The target is a DUF1036 domain-containing protein from unclassified Alphaproteobacteria, possibly a single domain of it.

Target sequence: MLLSALAGMVVAADLPAAAQSQTPATAPDGFRVCNLTGGEVEVAKALNVKGKSGDPNDIISEGWYKFAAGECAMLWTGKLKYRYYLLYAQNKKTKQEWAGEHWICVSREPFTIRKGICDASQYRRRFFQVDTGKKDSWTQNLRP

Starting nanobody, numbered sequentially along the chain: EVQLVESGGGLVQAGGSLRLSCVASGIDISFHNMAWYRQPPGNERDWVATILFRNTAYADSVKGRFTVSRDNAKNTLYLQMNSLEPEDTATYYCWDGFNDIWGQGTLVTVSS

A model of the two together, with the target as the first chain:
Amino acid sequence: MLLSALAGMVVAADLPAAAQSQTPATAPDGFRVCNLTGGEVEVAKALNVKGKSGDPNDIISEGWYKFAAGECAMLWTGKLKYRYYLLYAQNKKTKQEWAGEHWICVSREPFTIRKGICDASQYRRRFFQVDTGKKDSWTQNLRP
Amino acid sequence: EVQLVESGGGLVQAGGSLRLSCVASGIDISFHNMAWYRQPPGNERDWVATILFRNTAYADSVKGRFTVSRDNAKNTLYLQMNSLEPEDTATYYCWDGFNDIWGQGTLVTVSS
Repeated sequence: MLLSALAGMVVAADLPAAAQSQTPATAPDGFRVCNLTGGEVEVAKALNVKGKSGDPNDIISEGWYKFAAGECAMLWTGKLKYRYYLLYAQNKKTKQEWAGEHWICVSREPFTIRKGICDASQYRRRFFQVDTGKKDSWTQNLRP
Repeated sequence: EVQLVESGGGLVQAGGSLRLSCVASGIDISFHNMAWYRQPPGNERDWVATILFRNTAYADSVKGRFTVSRDNAKNTLYLQMNSLEPEDTATYYCWDGFNDIWGQGTLVTVSS
């Protein structure tokens, strides 16, 4: 049960994401991802940022970050600048996915993709949105 | 003000080695998709090598001879180039994929 794994984070009346979001005050600021599974997980990150071209809905996606079992890494360093972040994760051996509703371009080779239109060598994956509540830091756990 | 500054280029004889550096300022490159490209004289810019976290990839023409790496404490990207050939002569550029920023380049000339 995921609730029991997060049991120390039960909050009362006005929570959306508070139970998942708290990082210790001594930890460095940033967006951390932890692979709490027993196998390797590949992660793609994405962010909707105001583009240099003036397009306010530019999506930048970047991957693949390969996380060994139990490994954590900071995918965005420093105080978080945005409320909403996007992730997609997969275990290619078991075919387990951590996914949501946002179709965003990715590629098989290491990539950075700046527009929402996939070229011929690219394909889409369903990213899930993380609402950080405008916190300075976030830890996103990937569980079995 | 994000900057990438390459260094380490120069004249080297065939079979020799060089190590290029790309020092980043204004950003932490530890988790960015970073790459080296090269532009031979009179030609277009060609991809050479990429590093993202622990994932690396290389152009076929440099596999086994070139190694891309990163020193997070110095915020610096490296390209170790061994067994250099005259065809490796080019201006080498550092690229930050996340910010779409290029350095000014460093010239490598490999003599026969």

All structures and changes in binding described here are computed predictions, and none has been confirmed by measurement.

The CDR1 mutation p.Asn33Trp is predicted to be highly damaging. In the starting nanobody, Asn33 lies against target Glu62, hydrogen-bonds to it through the backbone, and also bonds to target Thr112. The mutant yields no reliable complex, which suggests that a bulky indole cannot fit this polar site. The starting design remains the parent.

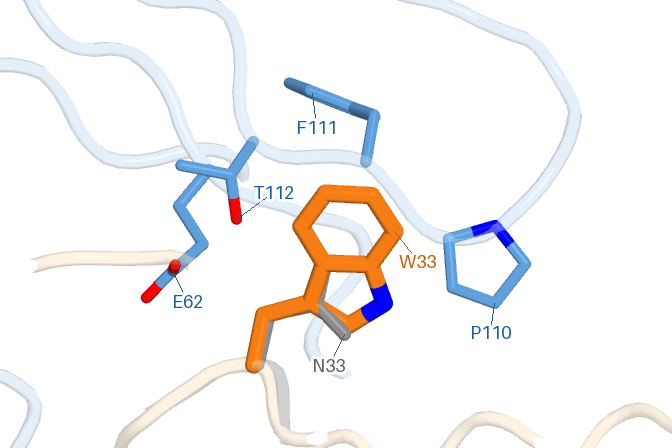
Mutation p.Asn33Trp overlaid on the parent's pose near Glu62 and Thr112, with the old side chain gray, the new one orange and target residues blue. Each close-up shows one of several predicted models, with close polar atoms joined by dashes; a bond that most other predictions lack is treated as absent in the text.

With p.Phe98Trp and p.Asp100Asn together in CDR3, predicted affinity is much higher. Phe98 contacts target Ile60 and Glu62, and its backbone bonds to target Arg114. Trp98 keeps these interactions, extends to target Lys45, Ala46, Leu47 and Trp76, and adds a backbone bond to Glu62. Asn100 rests on Arg114 as the aspartate did, while binder Asn55 gains contact with target Pro110. The larger ring's coverage of a mostly nonpolar strand surface is a plausible cause, although neither mutation is tested alone. This mutant becomes the parent.

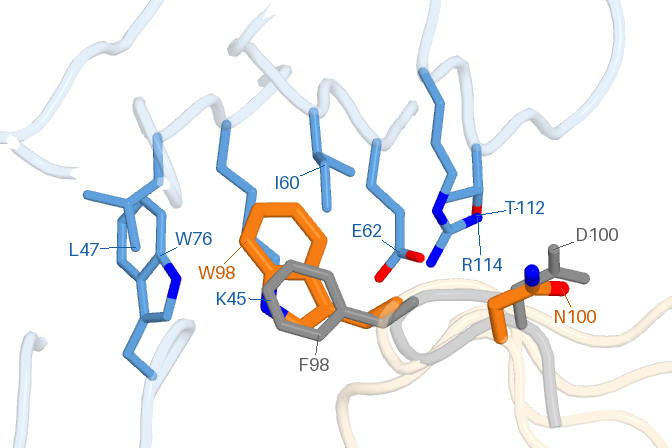
Mutations p.Phe98Trp and p.Asp100Asn, with target Lys45, Leu47, Ile60, Glu62, Trp76 and Arg114.

The p.Phe31Val mutant, altered in CDR1, ranks better than its parent. Valine retains the backbone hydrogen bond to target Tyr65 and the contact with target Met74, but gives up target Ala73. Binder Trp98 additionally reaches target Ser61. A compact hydrophobic group may sit more comfortably here, though the contacts do not clearly explain the gain. Val31 is carried forward.

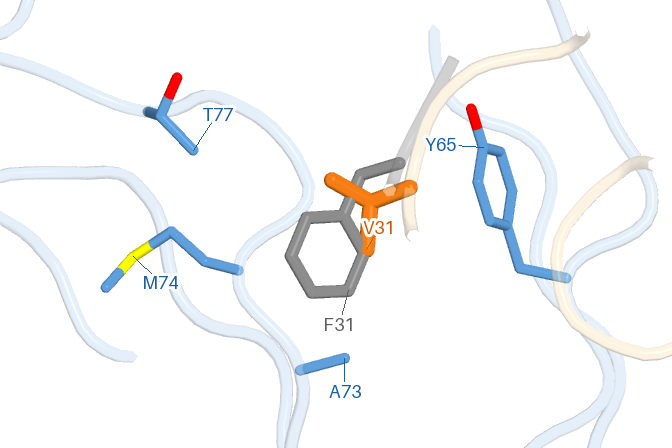
Mutation p.Phe31Val beside target Tyr65, Ala73, Met74 and Thr77.

Combining p.Asn33Gly with p.Trp98Leu is predicted to be very harmful. Gly33 keeps only the backbone bond to target Glu62. Leu98 still meets target Ile60 and bonds to Arg114, but the rest of the tryptophan's footprint is lost. Binder Phe53 also leaves target Phe67 and Glu71. Either reduction in side-chain size could be responsible, and the parent is retained.

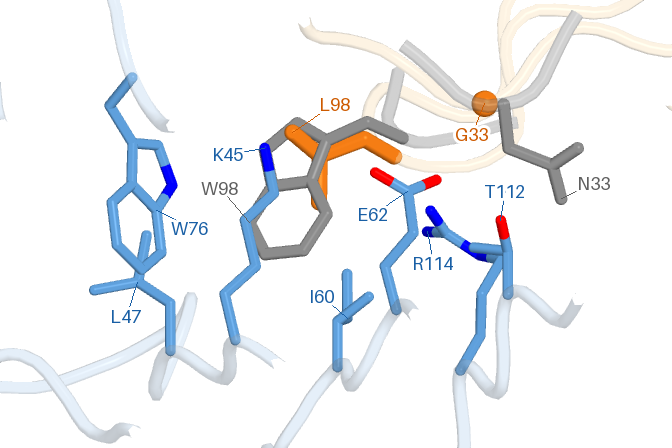
Mutations p.Asn33Gly and p.Trp98Leu, with target Leu47, Ile60, Glu62, Trp76 and Thr112.

The pair p.Ser30Arg (CDR1) and p.Asn55Ser (CDR2) is predicted to be advantageous. Ser30 has no persistent contact, whereas Arg30 forms a salt bridge with target Glu71. Ser55 only grazes the target, giving up the asparagine's hydrogen bond to the Trp64 backbone and its packing against Lys66 and Pro110. The new charge pair may outweigh these losses, but the two effects are not separated. Both mutations enter the parent.

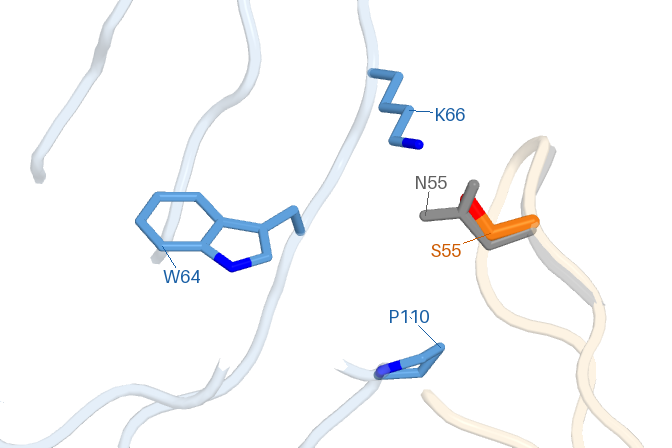
Mutation p.Asn55Ser near target Trp64, Lys66 and Pro110.

A mutant carrying p.Arg30Tyr and p.Trp98Gln ranks far worse. Neutral Tyr30 cannot form the salt bridge and hardly reaches target Glu71. Gln98 preserves the backbone bonds and hydrogen-bonds to target Lys45, but loses the indole's packing. A polar contact appears to be poor compensation for the loss of a charge pair and a broad nonpolar surface. Neither mutation is kept.

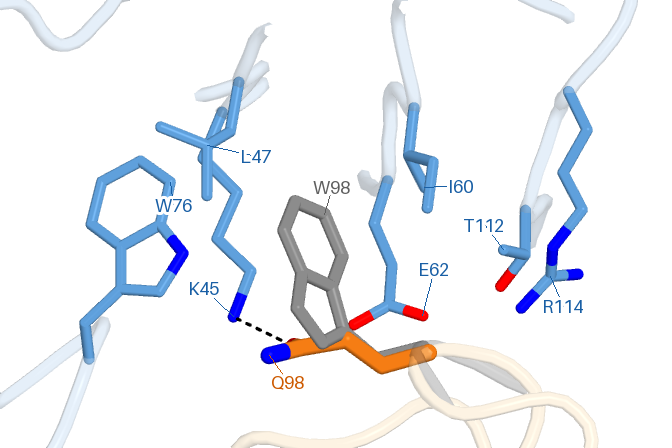
Mutation p.Trp98Gln, with target Lys45, Leu47, Ile60, Glu62 and Trp76.

Predicted affinity is far lower with p.Leu52Lys in CDR2 and p.Gly97Ser in CDR3. In the parent, Leu52 lies across target Glu62, Gly63, Tyr65 and Pro110, and the Gly97 backbone bonds to target Arg114. No dependable pose emerges for the mutant, so its contacts cannot be assessed. Burying a charge in place of leucine could be costly, as could adding a side chain at position 97. The parent stands.

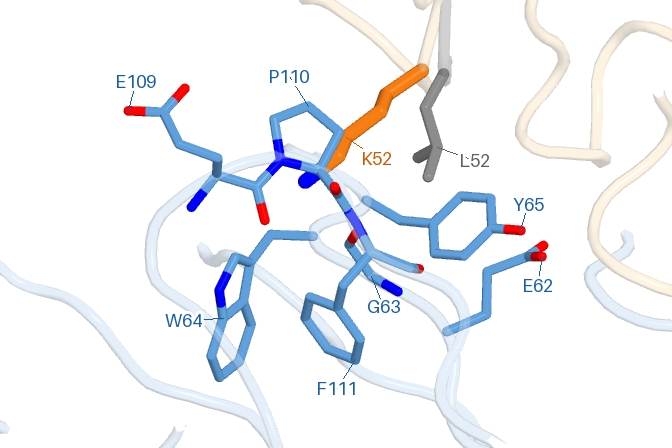
Mutation p.Leu52Lys overlaid on the parent's pose, with target Glu62, Gly63, Tyr65 and Pro110.

The mutations p.Asn33Ser and p.Trp95Asp (CDR3) are together predicted to be strongly damaging. The shorter Ser33 maintains the interactions with target Glu62 but lacks the bond to Thr112. Trp95 only brushes target Thr112 and Arg114, and Asp95 makes no lasting contact. The salt bridge of binder Arg30 also disappears, and binder Thr50 and Leu52 leave target Pro110. These wider losses suggest a shifted binding pose, possibly because Trp95 supports the nanobody's own structure. The mutant is discarded.

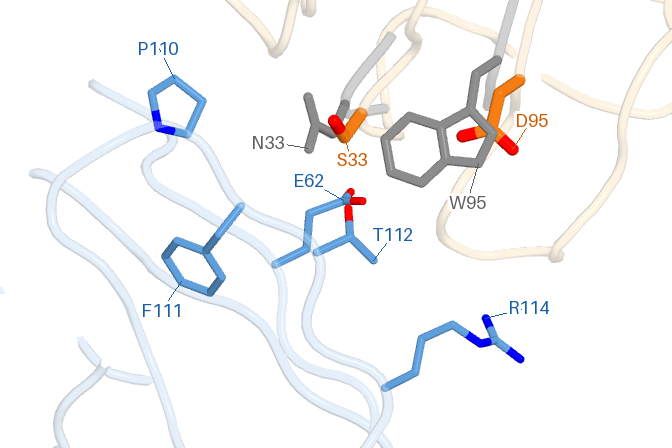
Mutations p.Asn33Ser and p.Trp95Asp, with target Glu62, Pro110, Thr112 and Arg114.

Introducing p.Ser55Glu with p.Gly97Asn lowers predicted affinity. Unlike the loosely engaged serine, Glu55 forms a salt bridge with target Lys66. Asn97 keeps the backbone bond to target Arg114, adds a side-chain bond to it, and contacts target Thr112. However, binder Trp98 loses its backbone bond to target Glu62, and binder Asn100 leaves Arg114. The new interactions may come at the cost of CDR3 positioning, and the parent is unchanged.

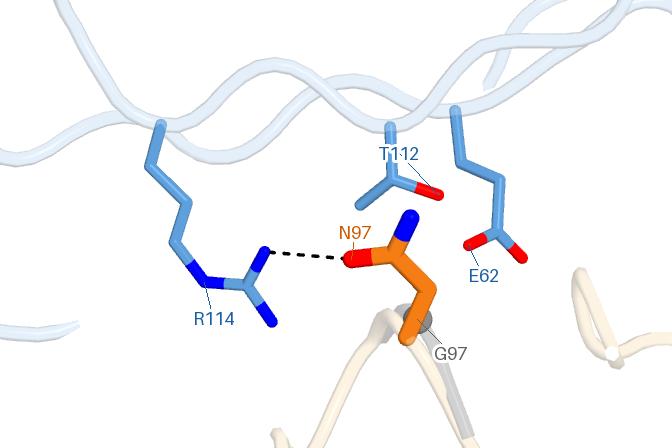
Mutation p.Gly97Asn near target Glu62, Thr112 and Arg114.

The CDR2 double mutant with p.Thr50Tyr and p.Ala57Pro ranks much worse. Thr50 sits against target Pro110, but the larger Tyr50 scarcely meets it. Pro57 engages Pro110 more fully than alanine does, yet binder Leu52 loses that contact and binder Arg30 loses its salt bridge. Added bulk or a constrained backbone may disturb the fit against this target loop. Neither change is adopted.

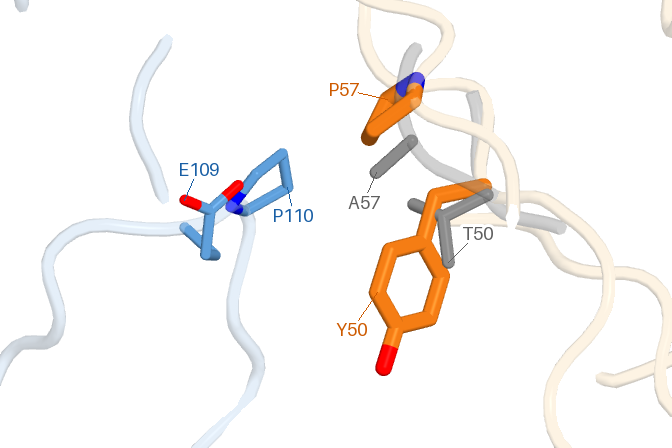
Mutations p.Thr50Tyr and p.Ala57Pro beside target Glu109 and Pro110.

In CDR1, p.Asp28Ser is predicted to be harmless, with no clear benefit. Aspartate and serine each make only marginal contact with target Thr77, so the charge here seems to matter little in this parent. Asp28 stays.

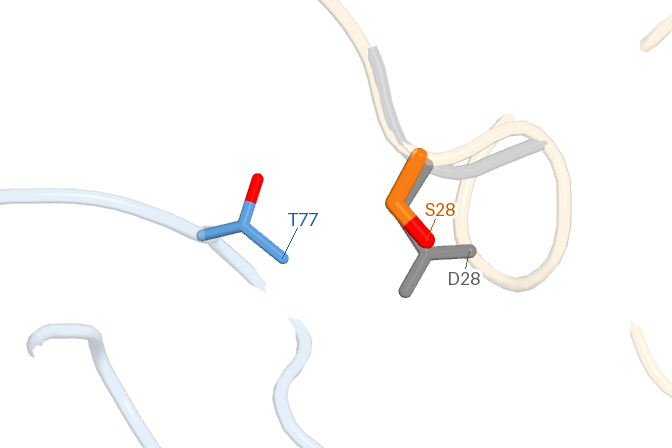
Mutation p.Asp28Ser beside target Thr77.

Pairing p.Arg30Gly with the reversion p.Val31Phe is predicted to be harmful. Gly30 forfeits the salt bridge to target Glu71. In the current parent, Val31 makes backbone bonds to target Lys45 and Tyr65 and contacts target Met74 and Leu75. Phe31 keeps all but the Leu75 contact. The result agrees with the earlier preference for valine, though the missing charge may also contribute. The parent is kept.

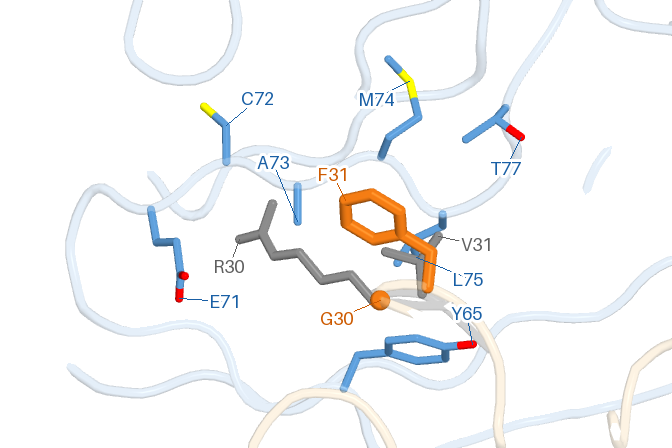
Mutations p.Arg30Gly and p.Val31Phe, with target Tyr65, Glu71, Met74 and Leu75.

When p.Val31Phe is combined with p.Trp98Arg, predicted affinity is much lower. Phe31 trades target Leu75 for Thr77 and loses its bond to Lys45. Arg98 forms a salt bridge with target Glu62 and hydrogen bonds to Tyr65 and the Leu75 backbone. However, it gives up the indole's packing and brings a positive charge close to target Lys45. The salt bridge of binder Arg30 is also lost. Repulsion and poorer nonpolar coverage probably contribute to the decline, and the mutant is set aside.

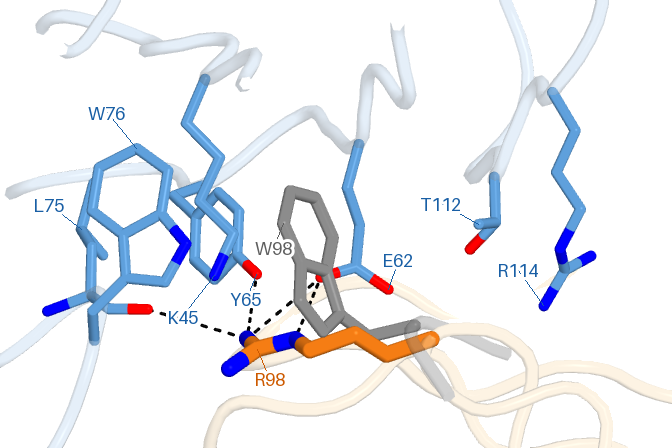
Mutation p.Trp98Arg, with target Lys45, Glu62, Tyr65, Leu75 and Trp76.

The combination of p.Asp28Glu and p.Asn100Ser is predicted to be tolerated, ranking about level with the parent. The longer Glu28 makes fuller contact with target Thr77, while Ser100 largely withdraws from target Arg114. The effects may be minor or may cancel, and neither mutation is carried forward.

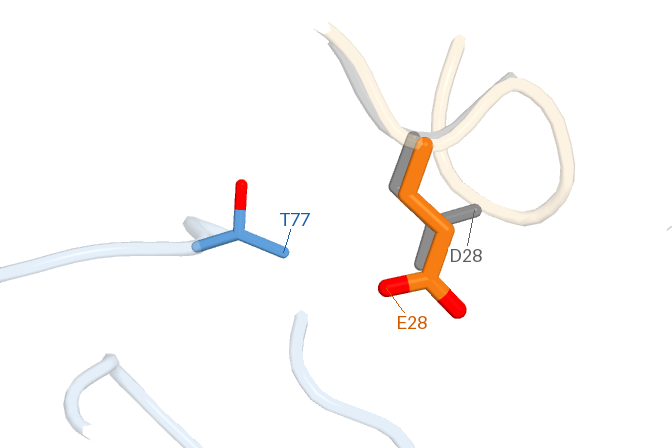
Mutation p.Asp28Glu beside target Thr77.

On its own, p.Leu52Phe ranks far worse than the parent. Phenylalanine retains the leucine's contacts and adds target Trp64. Elsewhere, binder Arg30 and Phe53 lose target Glu71, and binder Thr50 loses target Pro110. The rigid ring appears to displace neighboring interactions, suggesting that shape matters here as well as hydrophobicity. Leu52 is retained.

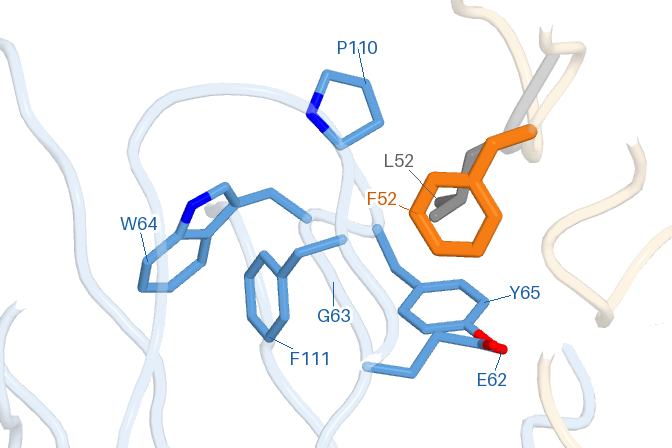
Mutation p.Leu52Phe, with target Glu62, Gly63, Trp64, Tyr65 and Pro110.

The best design overall carries p.Ser30Arg, p.Phe31Val, p.Asn55Ser, p.Phe98Trp and p.Asp100Asn. Its predicted affinity is much higher than that of the starting nanobody, and its interface is modelled with confidence.

Final sequence: EVQLVESGGGLVQAGGSLRLSCVASGIDIRVHNMAWYRQPPGNERDWVATILFRSTAYADSVKGRFTVSRDNAKNTLYLQMNSLEPEDTATYYCWDGWNNIWGQGTLVTVSS

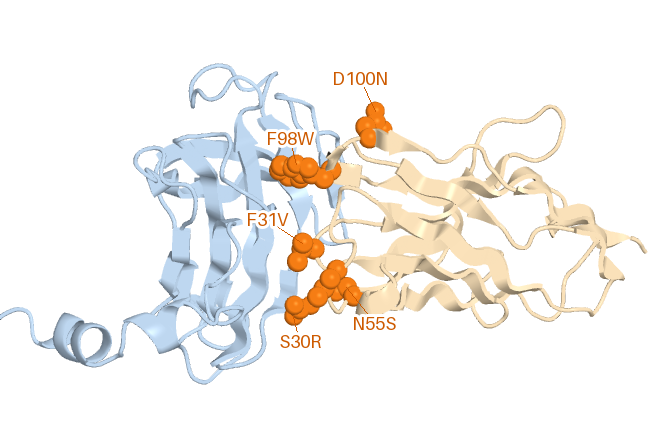
The final complex, with the target pale blue, the nanobody pale orange and the side chains that differ from the start as orange spheres.

Against this target, the predictions favor a large aromatic side chain at binder position 98, where tryptophan covers the strand surface around target Leu47, Ile60 and Trp76. They favor compact hydrophobic residues at binder positions 31 and 52, with valine against target Met74 and Leu75 and leucine between target Tyr65 and Pro110. The preferred polar anchors are binder Asn33, bridging target Glu62 and Thr112, and binder Arg30, paired with target Glu71. Binder Phe53 and Arg54 also engage the target around Lys66 and Glu71, but are never varied. Binder positions 28 and 100 appear permissive toward the polar residues tried.

The clearest changes to avoid are bulky aromatics at binder positions 33 and 52, with a lesser penalty for phenylalanine at 31. Evidence from paired mutations also argues against shortening Asn33, placing lysine at 52, or replacing Thr50, Ala57, Trp95, Gly97 or Trp98. An added contact tends to be favored only when the rest of the modelled interface stays in place.